The target is acyl carrier protein from Enterobacteriaceae.

Target sequence: MLDTTEQRIYELIKPWCGRSWLTRRAPELTGETSLNITLKMDPEDTAELLVTLFSEFGLNPDDVDLSVYYPRRRGQEIPLTIDMLVSSVRSGKWLYK

Starting antibody Fv, numbered sequentially along each chain: VH: EVQLVQSGAEVKKPGESLKISCKGSGYDFTSYQIGWVRQMPGKGLEWMGIIHSRGGRTRYSPSFQGQVTISADKSITTAYLQWSSLKASDTAMYYCARMPKRDSPRAFGLWGQGTLVTVSS VL: DIVMTQTPLSSPVTLGQPASISCRSSQSSDNPVFDRSLSWLQQRPGQPPRLLIYEISNRFSGVPDRFSGSGAGTDFTLKISRVEAEDVGVYYCMQQRFSTYTFGGGTKVEIK

A model of the two together, with the target as the first chain:
């Protein structure tokens, strides 16, 4: 069961999910879902989402080093997961690199 | 089928308001940013600003900050460029373009046909 | 802010001869996430701009192989190996730095 904060975070992320053209359904989101790897969001999209989400919860999106999640070399990405967002919102600050 | 279609030419007087449109079709409109470009008669291209079609956040060129408003309505896949009070110096051709992204650099190949705005007394 | 300087301002060329257009950026790219490499646009008389080259040297779909782009750092070049009548128009470079987009001043290619 999701609490109110976690539920709101999922609602903010949901519009960024594509629908499968085969099934016409959005992917199932879990705490392990990553913005950069699972959802394949470009850094421009992730930056827009982080500004929106962090503004609502009083975090500073400039604290996120996007080069960790979008490195020059493909295949070396660290997942930027929904659980990382939830944990950071609950703590009141970005907890990761 | 993939296209950006702009609203028609406008003839206006100084002080009037104006809102011109750029409708995207044949692609996922909310996955991209739309940029607006001005071309004054006989002059080059000038970037005015961009909007993220999903999130709605705008970023303006310093020369255009406070001079125009960029907006979008994702339900009808349309971006807008708006003046509250036109000046004669706003006479120009205005283009919309789909802006490139890190993993979609070819997105920049999509341009609208242009909207001529003429402002004269 | 970035300044993009194009030379020459005008390039009259004999049909079938090469043309070369230079674009110089006032700053080199240093943001690994948001900076995008140089694009080249063509604007034929009375038409909207058209993408020719993206990411310095990649031809966009339908662009003839007589167009080529090159460069690094702050210096970039567009070459047309054999100018044809349909190549008349104005050519612009464009570069993204961070959240800003800058066009060069344009180079007019015309047949002499």
């Amino acid at each position: 069961m999701l609490d109110t904060t976690e539920q709101r975070i999922y609602e903010l992320i949901k519009p960024w999910c594509g629908r499968s053209w085969l099934t016409r359904r959005a992917p199932e989101l879990t705490g392990e879902t990553s913005l950069n790897i699972t959802l394949k969001m470009d850094p421009e999209d992730t930056a827009e989402l982080l500004v929106t989400l962090f503004s609502e919860f009083g975090l500073n999106p400039d604290d996120v080093d996007l080069s960790v999640y979008y490195p020059r070399r493909r295949g070396q990405e660290i997942p930027l997961t929904i659980d990382m967002l939830v944990s950071s919102v609950r703590s009141g600050k970005w907890l990761y690199k | 089928e993939v296209q950006l279609v702009q609203s028609g030419a406008e003839v206006k007087k100084p002080g009037e308001s104006l809102k011109i449109s750029c409708k995207g079709s044949g692609y996922d409109f909310t996955s991209y940013q739309i940029g607006w470009v001005r071309q004054m008669p006989g002059k080059g291209l000038e970037w005015m600003g961009i909007i993220h079609s999903r999130g709605g956040r705008t970023r303006y060129s310093p020369s255009f900050q406070g001079q125009v408003t960029i907006s979008a309505d994702k339900s009808i896949t349309t971006a807008y460029l708006q003046w509250s009070s036109l000046k004669a110096s706003d006479t120009a051709m205005y283009y919309c373009a789909r802006m490139p992204k890190r993993d979609s650099p070819r997105a920049f190949g999509l341009w609208g046909q242009g909207t001529l705005v003429t402002v004269s007394s | 802010d970035i300044v993009m300087t194009q030379t020459p301002l005008s390039s009259p060329v004999t049909l079938g001869q090469p043309a070369s257009i230079s674009c110089r950026s006032s700053q080199s790219s240093d943001n690994p996430v948001f900076d995008r490499s140089l694009s080249w646009l063509q604007q034929r008389p009375g038409q909207p701009p058209r993408l020719l080259i993206y990411e310095i040297s990649n031809r966009f779909s339908g662009v003839p192989d007589r167009f080529s782009g090159s460069g690094a750092g702050t210096d970039f070049t567009l070459k047309i190996s054999r100018v044809e009548a349909e190549d008349v128009g104005v050519y612009y470079c464009m570069q993204q730095r961070f959240s800003t987009y800058t066009f060069g001043g344009g180079t007019k290619v015309e047949i002499k």

All structures and binding effects here are computed predictions, not experimental measurements.

## Variant 1

Heavy-chain R59S replaces a salt bridge partner of target E48, and light-chain F34M replaces a ring lying against target P43, E44, A47 and L66. With these swaps, predicted binding comes out weaker than for the starting design, which remains the running best. The variant cannot be placed reliably on the target. Losing the charge, the flat ring or both may be responsible.

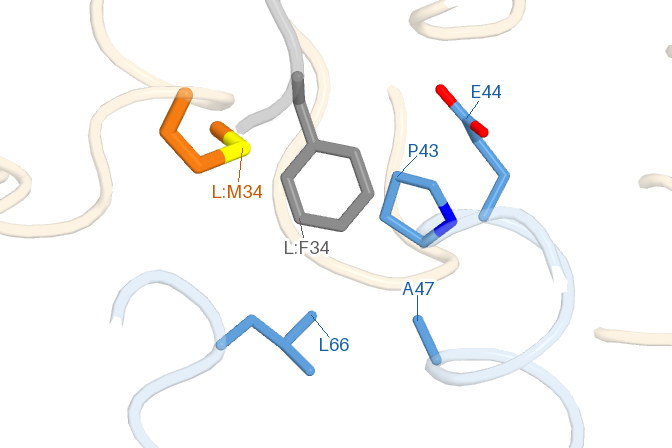
Light-chain F34M beside target P43, E44, A47 and L66, with the old side chain gray, the new one orange and target residues blue. In every panel, a dashed line is a polar contact in that particular model; the text counts only contacts that most of the models share.

## Variant 2

Heavy-chain R54W changes a residue with no stable target contact, while light-chain V33A trims one resting on target P43, L66 and S67. The prediction is that the pair weakens binding. No clear binding position emerges. Alanine may underfill the patch, though its effect cannot be separated from tryptophan's.

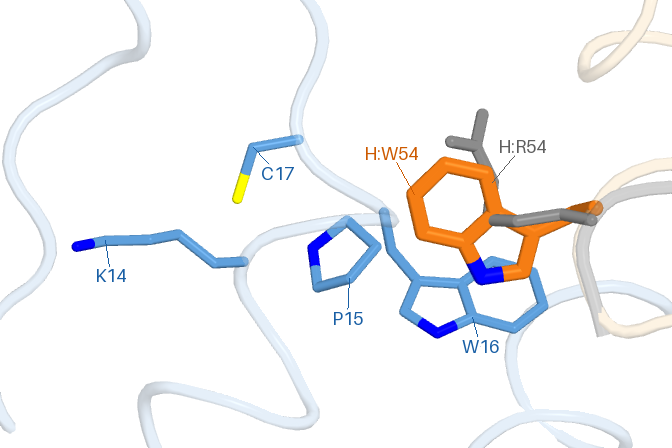
Heavy-chain R54W, overlaid on the earlier pose, near target K14, P15, W16 and C17.

## Variant 3

Heavy-chain H52F alters a histidine that touches and hydrogen-bonds to target D45, and heavy-chain P100H alters a proline that grazes target E44. If both swaps are made, binding is expected to be poorer. The new contacts are uncertain. Phenylalanine cannot form that hydrogen bond, and removing proline may also loosen CDR-H3.

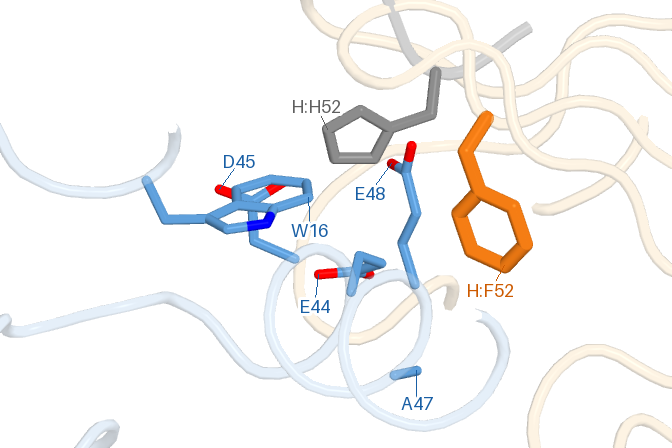
Heavy-chain H52F among target W16, E44, D45, A47 and E48.

## Variant 4

Heavy-chain R54I changes only the arginine that lacks a lasting target contact. The variant shows reduced predicted binding, and its placement is unclear. The known contacts do not explain the loss.

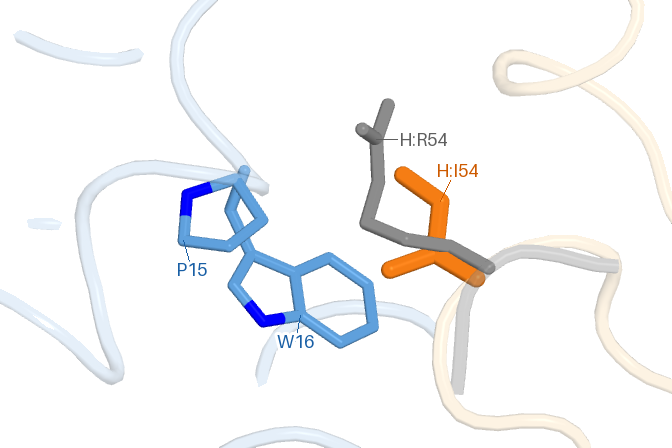
Heavy-chain R54I, overlaid on the earlier pose, near target P15 and W16.

## Variant 5

Heavy-chain R54Y puts an aromatic ring at the same unengaged position. The predicted outcome is a looser binder than the running best, again without a dependable pose. Since isoleucine and tyrosine both fall short, arginine's charge or flexible reach may matter near this acidic surface.

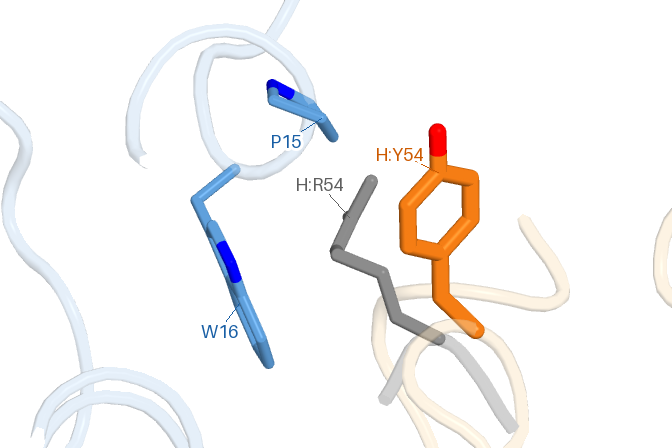
Heavy-chain R54Y, overlaid on the earlier pose, near target P15 and W16.

## Variant 6

Heavy-chain K101H replaces a lysine salt-bridged to target D42, and light-chain P32E replaces a proline that brushes target S67 and R72. As long as both are included, the binder is expected to underperform the running best. Its orientation is unresolved. Mostly neutral histidine is probably a poorer partner for aspartate, and the proline may help shape CDR-L1.

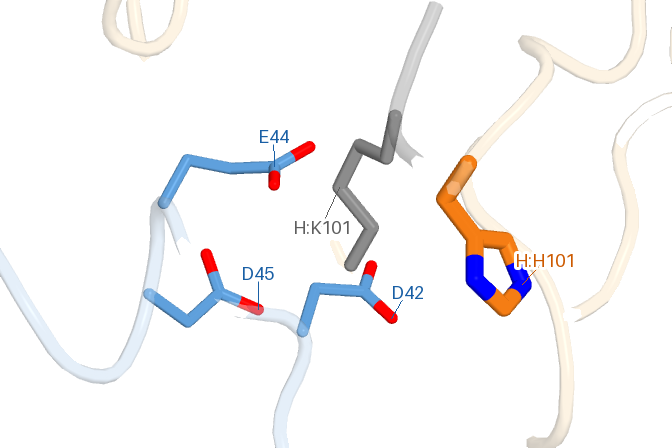
Heavy-chain K101H beside target D42, E44 and D45.

## Variant 7

Light-chain V33I enlarges the residue on target P43, L66 and S67, while light-chain R36K changes the arginine salt-bridged to target E44. With these swaps, predicted binding comes out stronger, and the variant becomes the running best.

Light-chain I33 sits against target P43, L66 and Y70, while the lysine gives up the bridge and only skims target R72. Light-chain N31 gains a hydrogen bond to the backbone of target V64, and light-chain F98 meets target P61 and L66. Better hydrophobic packing may outweigh the lost bridge, but neither swap can be credited alone.

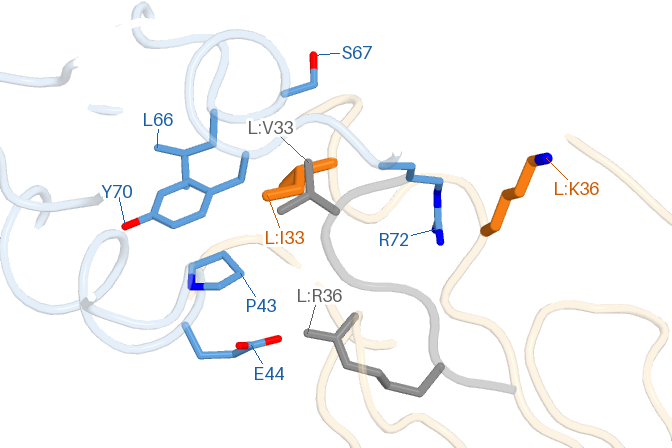
Light-chain V33I and R36K with target P43, E44, L66, S67, Y70 and R72.

## Variant 8

Heavy-chain Q33N shortens a CDR-H1 amide that just reaches target E44. The prediction is that this greatly strengthens binding, so it joins the running best.

The asparagine only grazes target D45, so its own contacts hardly explain the gain. Elsewhere, heavy-chain H52 now presses against target E44, and heavy-chain R102 against target P43. The shorter side chain may let these neighbors settle closer.

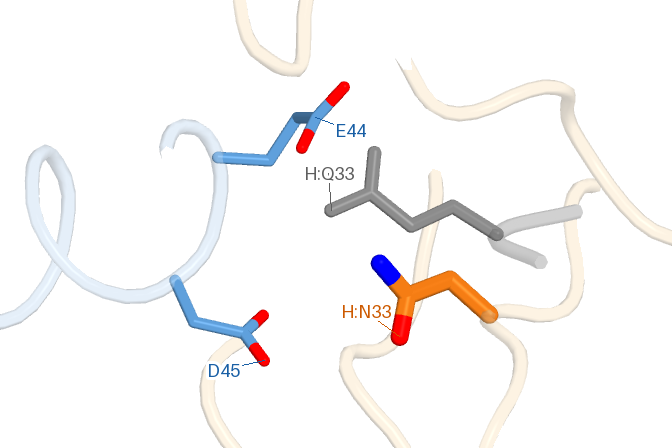
Heavy-chain Q33N beside target E44 and D45.

## Variant 9

Heavy-chain R54I and R57D replace arginines that both now lean on target W16, the latter also hydrogen-bonding to target T52. If both swaps are made, binding is expected to be far poorer. No trustworthy pose results. Beyond removing the arginines, the change may set aspartate against nearby target E48, which would repel it.

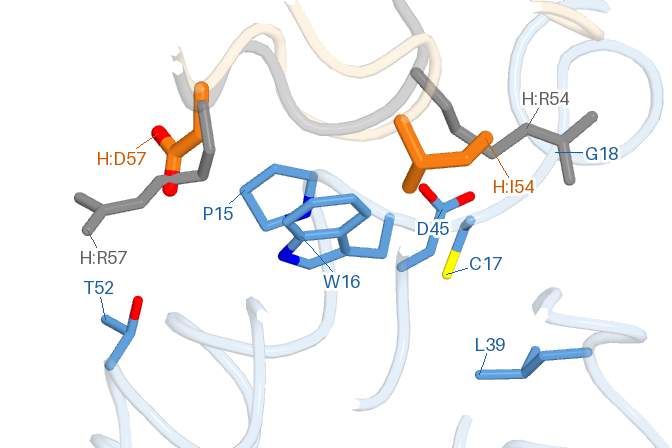
Heavy-chain R54I and R57D, overlaid on the earlier pose, with target residues including W16, D45 and T52.

## Variant 10

Heavy-chain H52G removes a ring that contacts target W16, E44 and E48 and hydrogen-bonds to D45. Heavy-chain K101G removes a lysine that lies along target E44 and salt-bridges to D42. The variant shows sharply reduced predicted binding and no well-defined placement. Glycine cannot replace these side-chain contacts and probably makes both loops floppier.

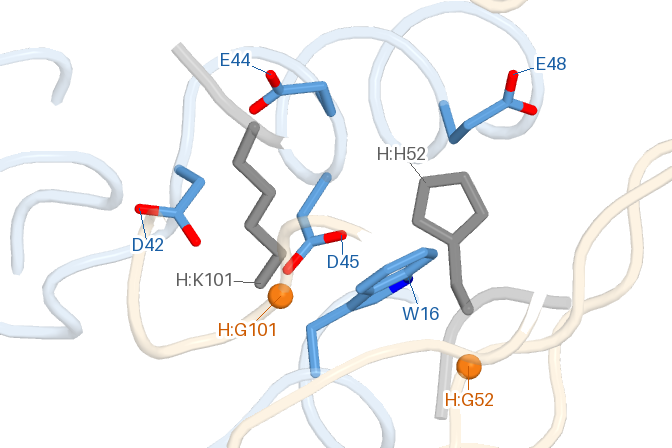
Heavy-chain H52G and K101G, overlaid on the earlier pose, with target W16, D42, E44, D45 and E48.

## Variant 11

Heavy-chain K101R keeps a positive charge beside target D42 and E44. Light-chain P32S replaces a proline that touches target S67 and hydrogen-bonds through its backbone to target R72. The predicted outcome is a looser binder than the running best.

Arginine retains the bridge to target D42, but serine holds no steady contact. The binder shifts, and heavy-chain H52 loses its packing against target W16, E44 and E48. The bulkier arginine or a more flexible CDR-L1 could be the cause.

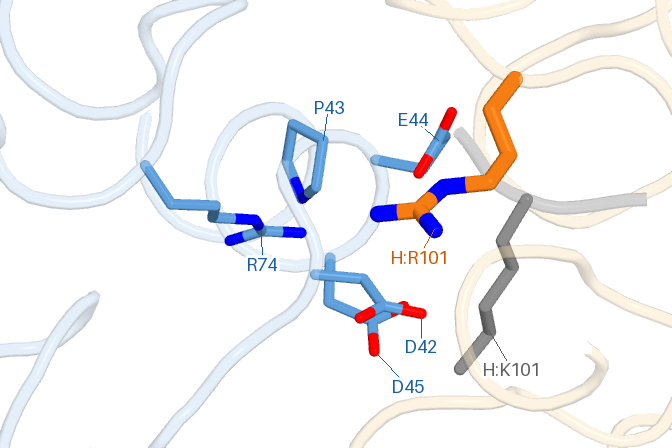
Heavy-chain K101R among target D42, P43, E44, D45 and R74.

## Variant 12

Light-chain F34V exchanges the ring on target P43 and E44 for a small branched side chain. As long as it is included, the binder is expected to fall far behind the running best.

Valine reaches only target E44, the pose moves, and heavy-chain H52 loses its packing against target W16, E44 and E48. This single swap suggests that the ring helps seat both chains.

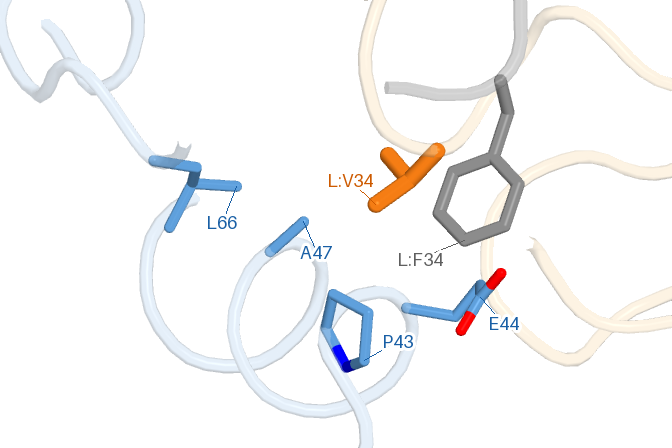
Light-chain F34V, with the old binder overlaid on the new pose, beside target P43, E44, A47 and L66.

## Variant 13

Heavy-chain D103L removes a negative charge close to target D42, and light-chain F98K replaces a ring on target A47 and L66. If both swaps are made, binding is expected to be poorer.

Leucine packs against target D42 and P43 and makes a backbone hydrogen bond to D42, while lysine merely brushes target E44. The binder repositions, and heavy-chain H52 loses its hydrogen bond to target D45. Giving up the ring's hydrophobic contacts may cost more than easing the repulsion gains.

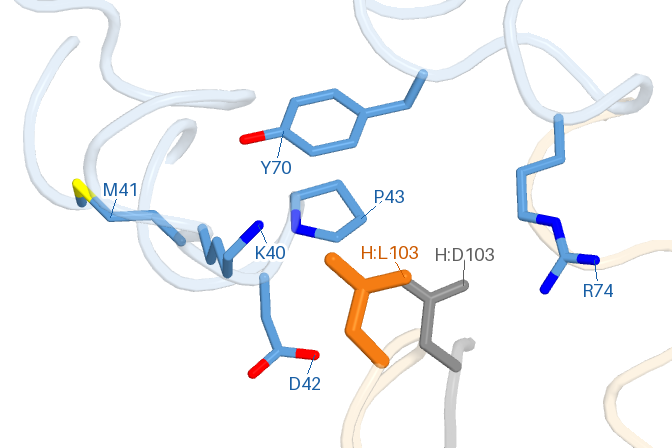
Heavy-chain D103L with target K40, M41, D42, P43, Y70 and R74.

## Variant 14

Heavy-chain T30Y changes a residue with no persistent target contact, and heavy-chain R57K changes the arginine touching target W16 and hydrogen-bonding to T52. The variant shows improved predicted binding and becomes the running best.

Tyrosine stays unengaged, while lysine lies against target W16, E48 and T52. Heavy-chain K101 adds a salt bridge to target D45, although light-chain P32 and I33 lose some contacts. A closer fit to the acidic helix is a plausible reason, but an indirect contribution from tyrosine remains possible.

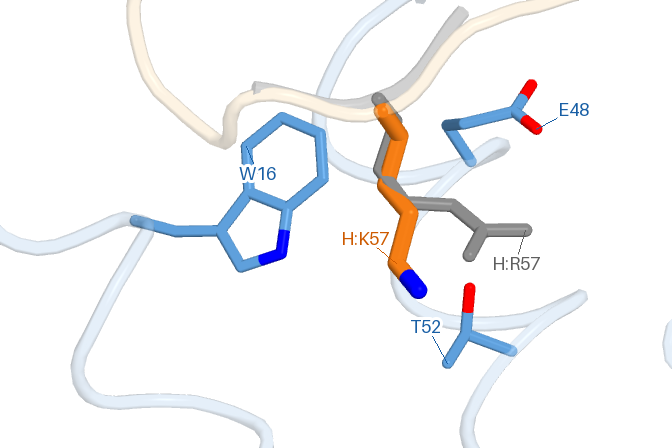
Heavy-chain R57K beside target W16, E48 and T52.

## Variant 15

Heavy-chain R102E reverses the charge of a residue that rests on target P43, Y70 and R72 and hydrogen-bonds to E44 and the Y70 backbone. Heavy-chain D103G removes an aspartate near target D42 that salt-bridges to R74. The predicted outcome is a much looser binder than the running best.

Glutamate ends up against the like-charged target D42, glycine makes no lasting contact, and light-chain F34 lifts off target P43 and E44. Although the old arginine sits near positive target R72 and R74, the original pair's contacts probably more than repay that repulsion.

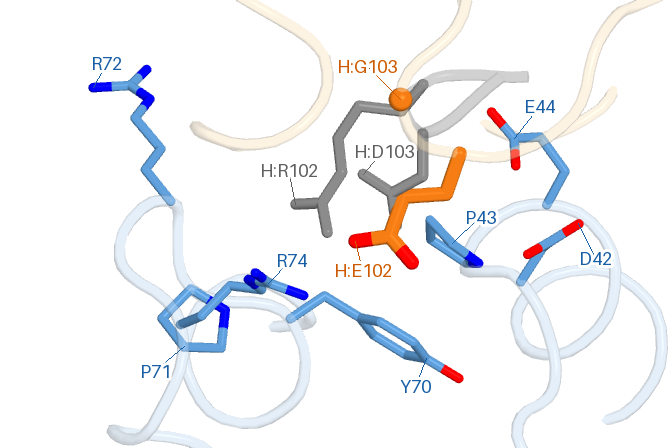
Heavy-chain R102E and D103G with target residues including D42, P43, Y70, R72 and R74.

## What the target wants

The overall best is variant 14, predicted to bind far better than the start. It carries heavy-chain T30Y, Q33N and R57K with light-chain V33I and R36K.

Final sequence: VH: EVQLVQSGAEVKKPGESLKISCKGSGYDFYSYNIGWVRQMPGKGLEWMGIIHSRGGKTRYSPSFQGQVTISADKSITTAYLQWSSLKASDTAMYYCARMPKRDSPRAFGLWGQGTLVTVSS VL: DIVMTQTPLSSPVTLGQPASISCRSSQSSDNPIFDKSLSWLQQRPGQPPRLLIYEISNRFSGVPDRFSGSGAGTDFTLKISRVEAEDVGVYYCMQQRFSTYTFGGGTKVEIK

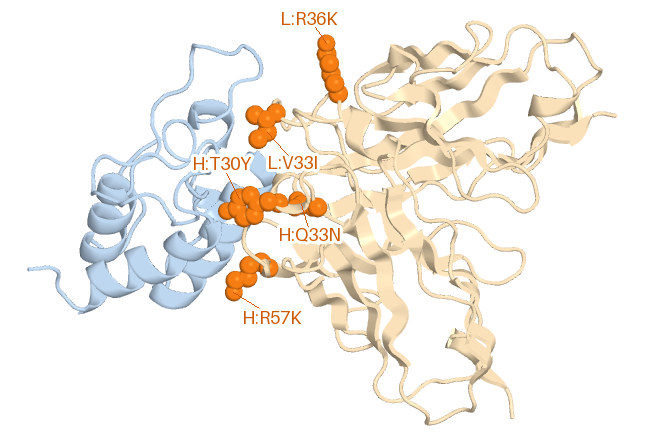
The final complex, with the target pale blue, the binder pale orange and side chains that differ from the start as orange spheres.

The predictions favor positive and hydrogen-bonding side chains around the target's acidic D42, E44, D45 and E48. In the confidently modelled final interface, heavy-chain K101 bridges to target D42 and D45, and heavy-chain R59 to target E48. Heavy-chain H52 hydrogen-bonds to target D45, and light-chain Q96 to target E44. Heavy-chain R54 and K57 both contact target W16, with the arginine also bonding to the target backbone at W16, L39 and K40. Nearby, the short heavy-chain N33 is preferred to glutamine.

They also favor substantial hydrophobic side chains in the light-chain loops: F34 on target P43 and E44, light-chain F98 on target A47 and L66, and light-chain I33 on target L66 and S67. Heavy-chain R102 stretches across target P43 and Y70. Acidic residues suit the basic edge of the site, where light-chain D35 and E55 pair with target R72 and heavy-chain D103 with target R74.

Single swaps argue against shrinking light-chain F34 to valine or replacing heavy-chain R54 with isoleucine or tyrosine. Paired swaps argue, less directly, against acids at heavy-chain 57 and 102, glycines at contact positions, and losing light-chain P32. Overall, the predictions favor modest changes in side-chain size at the interface that preserve its charges and rings.